The target is an AsnC family transcriptional regulator from unclassified Candidatus Omnitrophota.

Target sequence: MKLSTKSTYGLRAMVNIALEQKKGAVSIKEISKKENISSVYLEQLLNKLRREDLVKSVRGPTGGYVLSRKPDDITVKDIVKTLEGSIAPVDCATGREGRRTVCNKNKNCAARIAWTKLAKAIDDCLKSVTLADLCGKK

Starting binder sequence: SDDDDDDDDDRSIRKMRKEAKAIADAMKESGKGNPKVEKLLQKIEETGDPDEAMDIFGAILEIVKNDSAAAEDG

This is the structural model for those sequences.
């Protein structure tokens, strides 16, 4: 499984906002300059993050973005799921069907067991890392 | 003109297409045209999915970054 440019740039943008928002709302121009990310791409990332209430926009000449809640209350899972849509490694790992088949069936029942375990490991891992943790590792 | 319309998906896609085209045109003007970027530009023109458009635009941005690093002797 690969995380896309959306997740990498989104995480970097969120860390930037978390570190700089004490000085006021953080503009797209400031993030773009510091992180070397296209302003147009950042706008798209921030729109998705705003729709899911991870950031808020602030209007005015000193406007920009702030986090919607404390960095301790935002997980890497929150950010990645918002930007990627799903963190499941395969579709069948999002939950079980209502009925189970024996292993070795064409429905890949044995493989579904493995992918369900992987999905849980991914979920647990991404939930365990907060935005605050990322800011502390600087 | 009116607000509170849809999710702005079409607007988002148009912004990304415009910027991708601007990047591709600038590369050609500087003599650094890239067939991969031109192919991705065609793909972003064909997509109606804003998430797919972001994936394509992100790929273009990565190519541009790598070409800038490699072209230090240009």
């Amino acid at each position: 499984m690969k995380l896309s440019t959306k997740s990498t740039y989104g995480l970097r943008a969120m860390v930037n906002i978390a570190l700089e928002q004490k000085k006021g709302a953080v503009s797209i121009k400031e993030i773009s300059k510091k992180e070397n990310i296209s302003s147009v791409y950042l706008e798209q990332l921030l729109n998705k993050l705003r729709r899911e209430d991870l950031v808020k926009s602030v209007r005015g000449p000193t406007g920009g973005y702030v986090l919607s809640r404390k960095p301790d209350d935002i997980t890497v899972k929150d950010i990645v799921k918002t930007l990627e849509g799903s963190i499941a490694p395969v579709d069948c790992a999002t939950g079980r069907e209502g009925r189970r088949t024996v292993c070795n069936k064409n429905k890949n029942c044995a493989a579904r067991i493995a992918w369900t375990k992987l999905a849980k490991a991914i979920d647990d891992c991404l939930k365990s890392v907060t935005l605050a943790d990322l800011c502390g590792k600087k | 003109s009116d607000d509170d319309d849809d999710d702005d998906d079409d607007r988002s896609i148009r912004k990304m297409r415009k910027e991708a085209k601007a990047i591709a045109d600038a590369m050609k003007e500087s003599g650094k045209g890239n067939p991969k970027v031109e192919k991705l530009l065609q793909k972003i023109e064909e997509t109606g999915d804003p998430d797919e458009a972001m994936d394509i635009f992100g790929a273009i941005l990565e190519i541009v970054k790598n070409d800038s690093a490699a072209a230090e002797d240009g």

Every structure and effect described here comes from a computed prediction of the interface, not from measurement.

The first mutant carries S12->G and A26->S, both in helix 1 of the binder. S12 makes a hydrogen bond to the target's Q44, while A26 has no steady contact with the target. What the pair produces is tighter predicted binding. G12 only grazes Q44, and S26 stays out of contact. The lost hydrogen bond is evidently dispensable, and removing the side chain may let the helix sit more comfortably against the target, although neither change is tested alone. This mutant becomes the current lead.

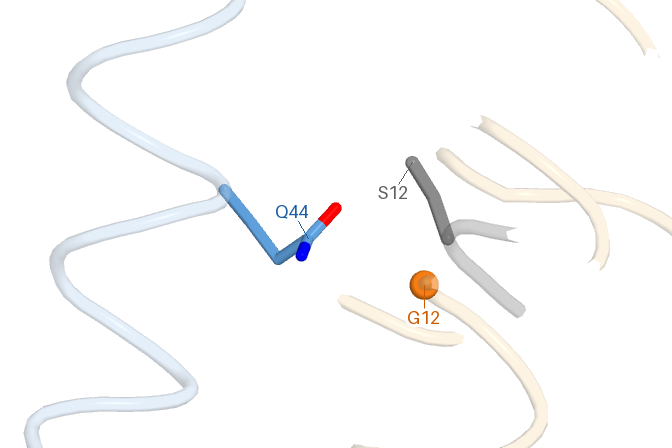
S12->G beside target Q44, with the old side chain in gray, the new one in orange and the target's residues in blue. Only one of the repeated predictions is pictured each time, with dashes for its possible hydrogen bonds; the text follows the consensus of the predictions, so the two can differ.

The next change is D8->E, in helix 1, where the aspartate only brushes the target's R51. In this model, it appears to leave the binder better at binding the target. E8 forms salt bridges with target R50 and R51, and it both packs against and hydrogen bonds to N47. Glutamate has the same charge as aspartate but is one methylene group longer, which probably brings its carboxylate within reach of both arginines. E8 joins the current lead.

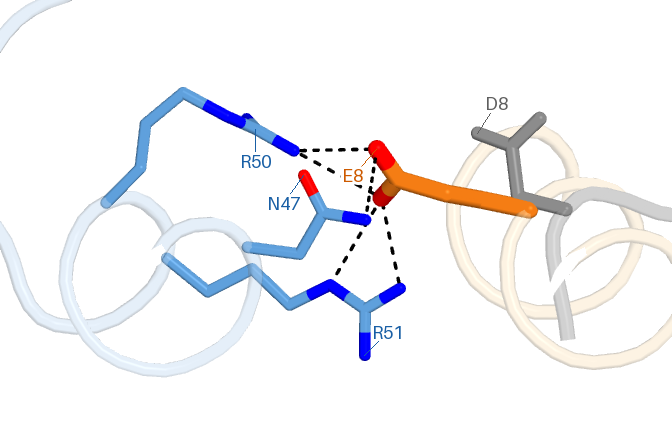
D8->E with target N47, R50 and R51.

S30->A replaces a helix 1 serine that has no lasting contact with the target. For this variant, the predicted affinity holds steady. A30 makes no contact either, so the interface probably has little to gain or lose from the hydroxyl group. The current lead keeps S30.

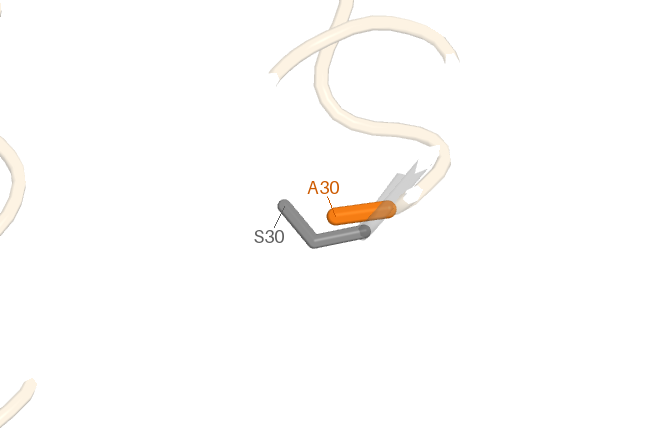
S30->A, with no target residue near enough to be drawn.

One mutant combines E8->D and E19->I in helix 1 with E62->P and K65->H in helix 3. In the current lead, E8 engages the target's N47, R50 and R51, E19 rests on V40, E62 hydrogen bonds to Y9, and K65 lies near the similarly charged R12. The result is much weaker predicted binding. The binder cannot be placed reliably, so its new contacts are unknown. Shortening residue 8 reverses an earlier gain, and proline, which lacks a backbone amide hydrogen, may disrupt helix 3. The changes are discarded.

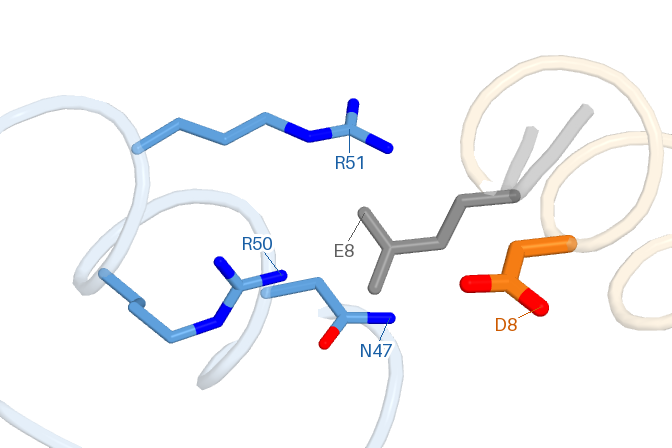
E8->D with target N47, R50 and R51.

Another combines K15->H, E19->D, D55->F and E62->K. Binder K15 and D55 form salt bridges with target E43 and K6, respectively, while E19 lies against V40 and E62 bonds to Y9. In the model, these changes leave the binder far worse at binding, with no dependable position on the target. Histidine is mostly uncharged at neutral pH and phenylalanine has no charge, so both salt bridges are probably lost, though the blame cannot be assigned to one change. The current lead stands.

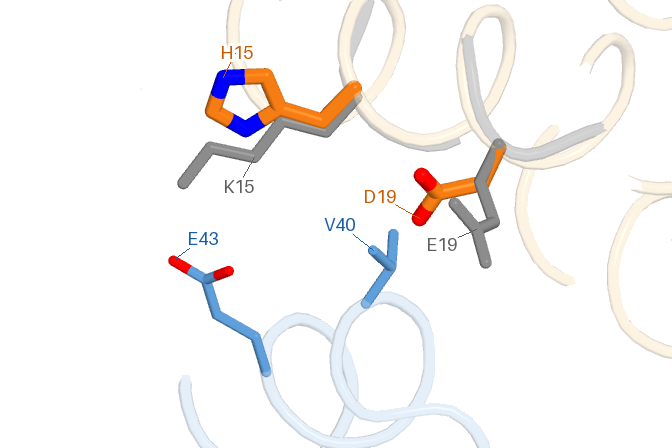
K15->H and E19->D with target V40 and E43, the mutant laid onto the current lead's pose.

D9->S alters a helix 1 aspartate that forms a salt bridge with the target's R51. For this variant, the computed affinity declines. S9 has no steady contact, and the loss spreads to its neighbors: the backbone hydrogen bond between binder D5 and R51 disappears, as do E8's salt bridge to R51 and its hydrogen bond to N47. D9 seems to hold the arginine where other binder residues can reach it, so its value extends beyond its own contact. It is retained.

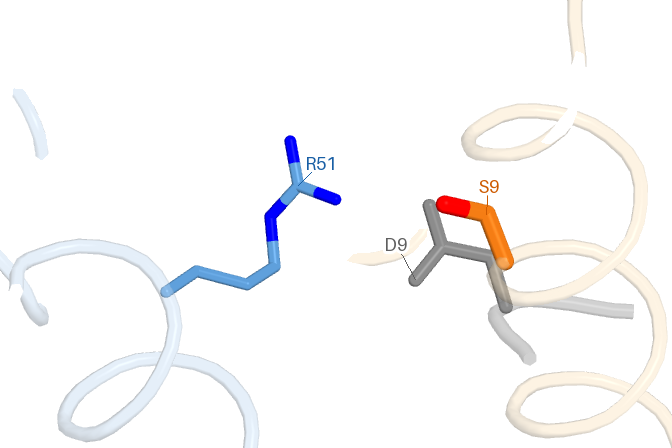
D9->S beside target R51.

The next mutant pairs E8->D with F57->A. E8 reaches the target's N47, R50 and R51, and F57, in helix 3, packs against V40 and Y41. What these changes produce is far weaker predicted binding. D8 scarcely reaches its three partners, and A57 touches only Y41. Binder M16 gains contact with V40 and Y41, and E19 bonds to S38, but this apparently cannot make up for losing both the salt bridges and a large hydrophobic ring. Neither change is kept.

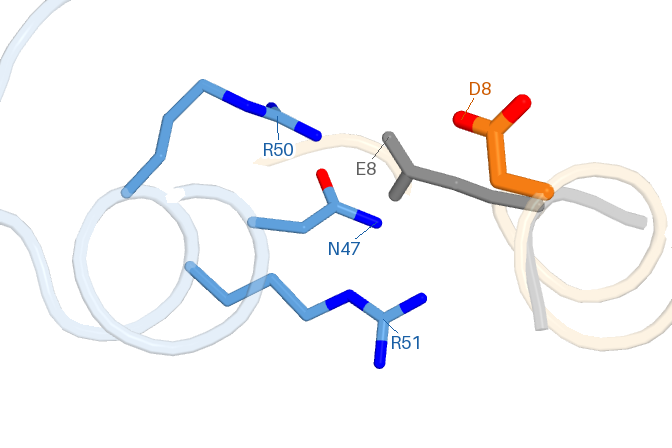
E8->D with target N47, R50 and R51.

E19->Y changes the helix 1 glutamate that rests on the target's V40. In this model, it appears to make the binder much worse at binding. Y19 still packs against V40, so the contacts do not explain the drop. Since the change is made alone, it does show that a residue beside a hydrophobic group is not necessarily improved by an aromatic ring. E19 stays.

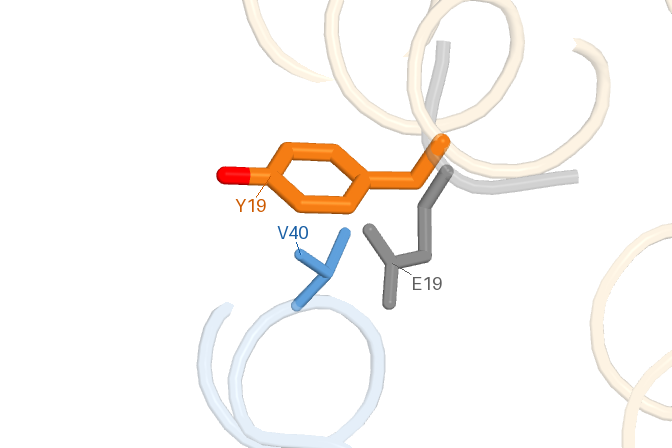
E19->Y beside target V40.

The following mutant carries D4->P and K21->R in helix 1, and M54->I and V64->A in helix 3. Of the original residues, only M54 has steady contact with the target, touching K6, Y41, Q44, L45 and K48. For this variant, the predicted affinity improves. I54 keeps K6, Y41 and Q44 but no longer packs against L45 or K48. The other new residues make no steady contact, and binder E19 gains a hydrogen bond to target S38. Isoleucine is shorter and less flexible than methionine and may fit more neatly, but the changes away from the interface could also contribute. All four enter the current lead.

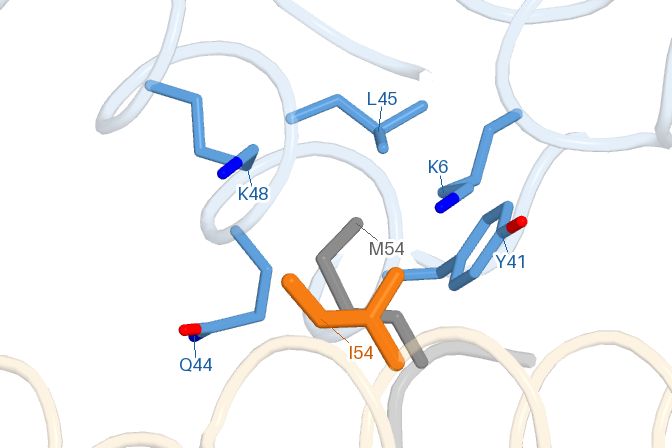
M54->I with target K6, Y41, Q44, L45 and K48.

Next, E8->D is combined with G58->S, L61->I and E62->Y in helix 3. E8 pairs with the target's R50 and R51 and packs against N47. G58 grazes Y41, L61 lies on S38 and Y41, and E62 touches T5 and hydrogen bonds to Y9. The combination produces much weaker predicted binding. S58 hydrogen bonds to Y41, I61 packs against I37 and Y41, and binder K65 gains contacts with Y9 and the backbone of N36. However, D8 hardly reaches the arginines, Y62 loses the bond to Y9, and binder I54 shifts from Y41 to K48. The new contacts seem to be worth less than those they displace, and the mutant is set aside.

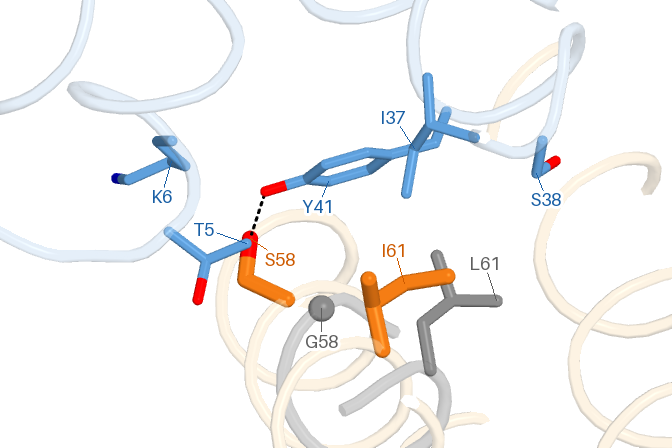
L61->I and G58->S with target T5, K6, I37, S38 and Y41.

G12->S and F57->Y each introduce a hydroxyl group. G12 lies just within reach of the target's Q44, and F57 covers V40 and Y41. In the model, the pair leaves the binder far worse at binding. S12 hydrogen bonds to Q44, and Y57 bonds to S38 while keeping its packing. Elsewhere, binder E19 loses its own bond to S38, E8 no longer packs against N47, and E62 leaves T5. Accommodating the hydroxyls may shift the binder, so that added hydrogen bonds come at the expense of the wider fit. The current lead is unchanged.

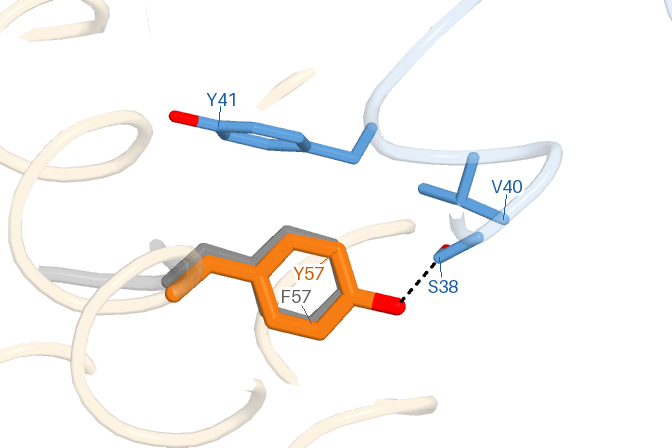
F57->Y with target S38, V40 and Y41.

Another mutant carries D6->E and I54->M. D6, in helix 1, has no steady contact, while I54 sits against the target's K6, Y41 and Q44. For this variant, the modelled affinity falls. E6 stays clear of the target and M54 regains L45 and K48, but binder D5 loses its salt bridge, backbone hydrogen bond and packing with R51. Both comparisons at position 54 now favor the design with isoleucine, although neither isolates it, and here E6 could be disturbing its neighbor D5. D6 and I54 remain.

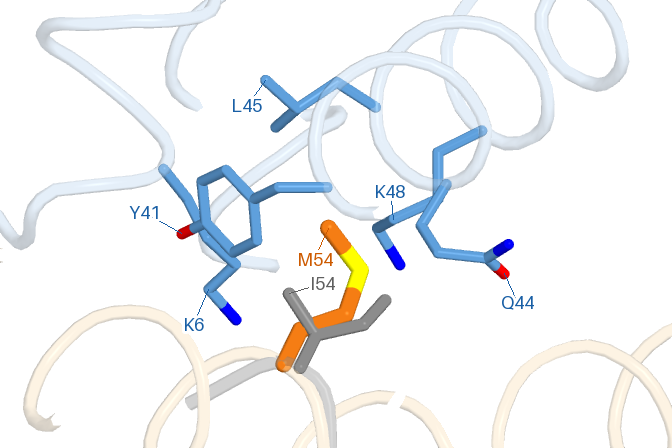
I54->M with target K6, Y41, Q44, L45 and K48.

G12->D and E19->L both lie in helix 1. G12 lightly touches the target's Q44, and E19 rests on V40 while hydrogen bonding to S38. What they produce is far weaker predicted binding, and no trustworthy arrangement of the complex emerges. Aspartate may crowd a place that suits glycine, and leucine has no polar side-chain group to offer S38. Neither is carried forward.

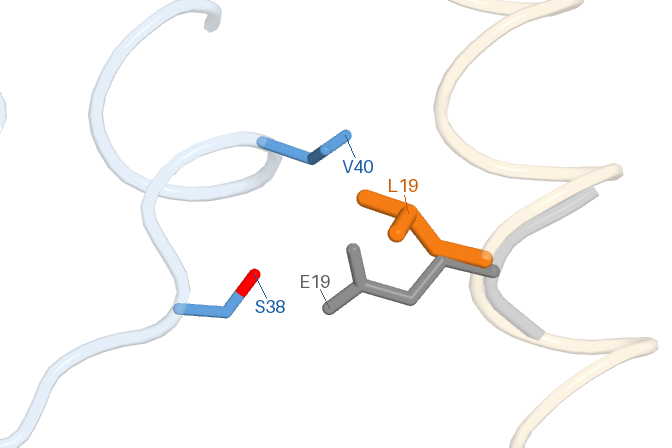
E19->L with target S38 and V40, the mutant laid onto the current lead's pose.

The next mutant alters helix 3 with D55->N, F57->V, G58->N and K65->L. D55 forms a salt bridge with the target's K6, F57 covers V40 and Y41, G58 brushes Y41, and K65 hydrogen bonds to Y9 close to R12. In this model, the binder appears much worse at binding and has no well-defined placement. Any relief from removing the positive charge near R12 is presumably outweighed by losing a salt bridge and an aromatic ring and by adding bulk beside Y41. The current lead is retained.

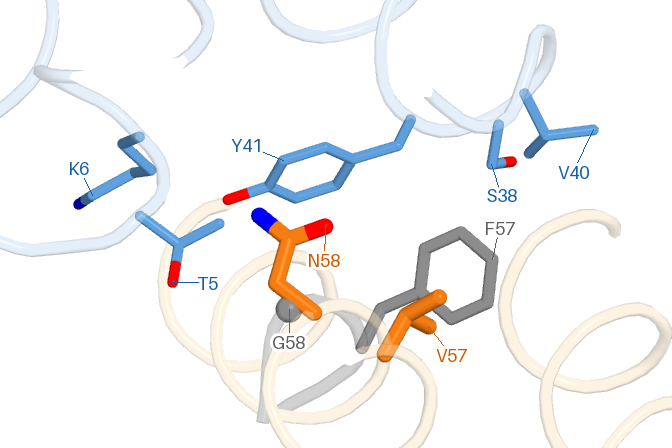
G58->N and F57->V with target T5, K6, S38, V40 and Y41, the mutant laid onto the current lead's pose.

E8->N and I54->G change one residue on each contacting helix. E8 engages the target's N47, R50 and R51, and I54 packs against K6, Y41 and Q44. For this variant, the predicted affinity drops sharply, and the binder's position becomes uncertain. Asparagine cannot form salt bridges, while glycine removes the hydrophobic side chain and tends to loosen a helix, so both parts of the interface are probably weakened. The mutant is dropped.

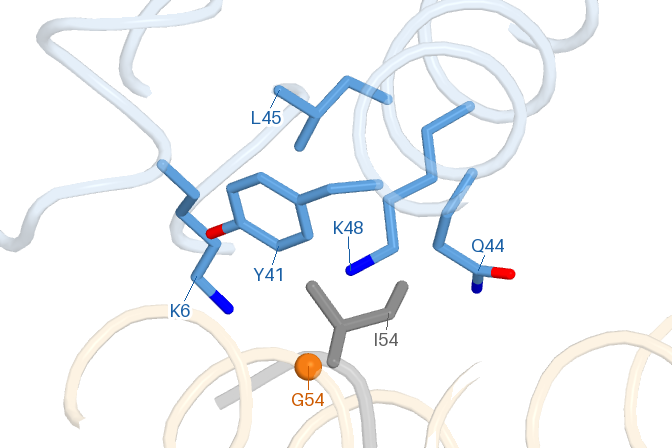
I54->G with target K6, Y41, Q44, L45 and K48.

E8->K is paired with F57->L. Again E8 starts out against the target's N47 and its two arginines, and F57 against V40 and Y41. The pair produces weaker predicted binding. K8 puts a positive charge near R50, L57 keeps Y41 but loses V40, and binder I54 picks up K48. Repulsion and reduced packing are both plausible causes. Despite the reversed charge, the decline is milder than with E8->D and F57->A, perhaps because leucine preserves more of the ring's bulk than alanine does. E8 and F57 stay.

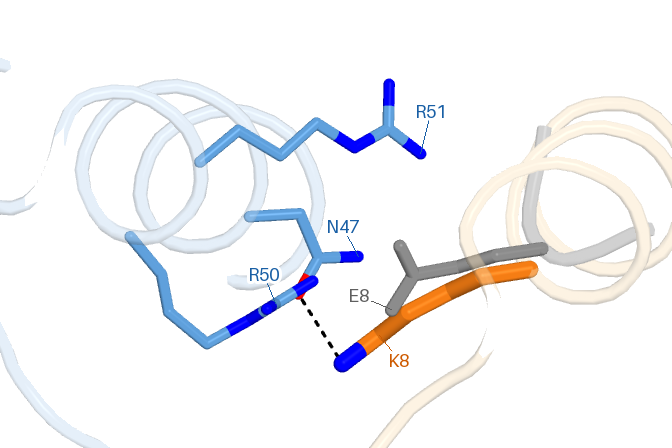
E8->K with target N47, R50 and R51.

Another mutant carries E8->Q, D51->R, G58->R and E62->M. Binder E8 and D51 form salt bridges, the former with target R50 and R51 and the latter with K48. G58 grazes Y41, and E62 contacts T5 and Y9. In the model, these changes leave the binder far worse at binding, without a reliable pose. Removing acidic groups and adding arginines probably works against so positive a surface, and R58 may also be too large. None of the changes is adopted.

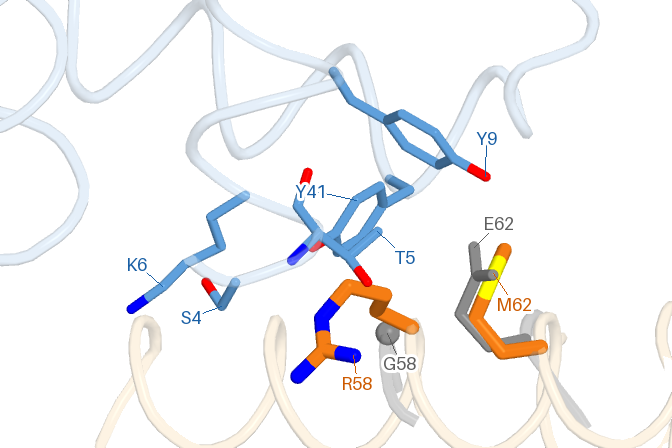
G58->R and E62->M with target S4, T5, K6, Y9 and Y41, the mutant laid onto the current lead's pose.

I63->T changes a helix 3 residue with no steady target contact. For this variant, the predicted affinity is essentially unaltered. T63 is also out of contact, which probably explains why a more polar side chain is tolerated. The current lead keeps I63.

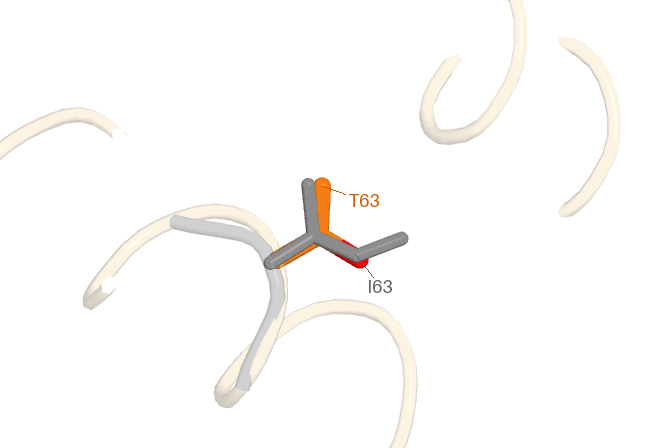
I63->T, with no target residue close enough to be drawn.

The best design overall is therefore the current lead, carrying D4->P, D8->E, S12->G, K21->R, A26->S, M54->I and V64->A. Its interface is modelled with confidence, and it is predicted to bind far better than the starting design.

Final binder sequence: SDDPDDDEDDRGIRKMRKEARAIADSMKESGKGNPKVEKLLQKIEETGDPDEAIDIFGAILEIAKNDSAAAEDG

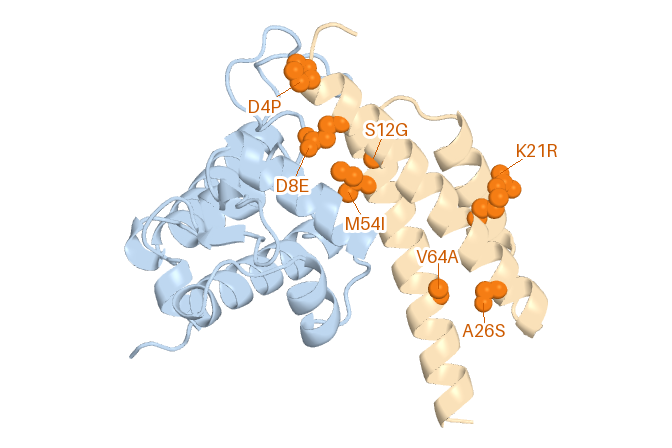
The final complex, with the target in pale blue, the binder in pale orange and the side chains that differ from the start as orange spheres.

The predictions favor a binder that meets this target's positive charges with acidic side chains. In helix 1, D5, E8 and D9 gather around target R51, with E8 also reaching R50. Single changes support both the length of glutamate at position 8 and the charge at position 9. In helix 3, D51 and D55 pair with target K48 and K6, while K15 in helix 1 supplies the opposite charge for target E43.

Around target V40, Y41 and Q44, the predictions favor hydrophobic packing from binder M16, I54, F57 and L61, with glycine at positions 12 and 58. Glutamates at 19 and 62 supply hydrogen bonds to target S38 and Y9. Most of these preferences rest on combined changes, and M16 is never varied, so they are less certain.

The predictions disfavor shortening or removing the acidic side chains, placing positive charges opposite the target's basic residues, putting tyrosine at position 19 and replacing F57. They also argue against adding a hydrogen bond or a larger side chain at the cost of the surrounding fit.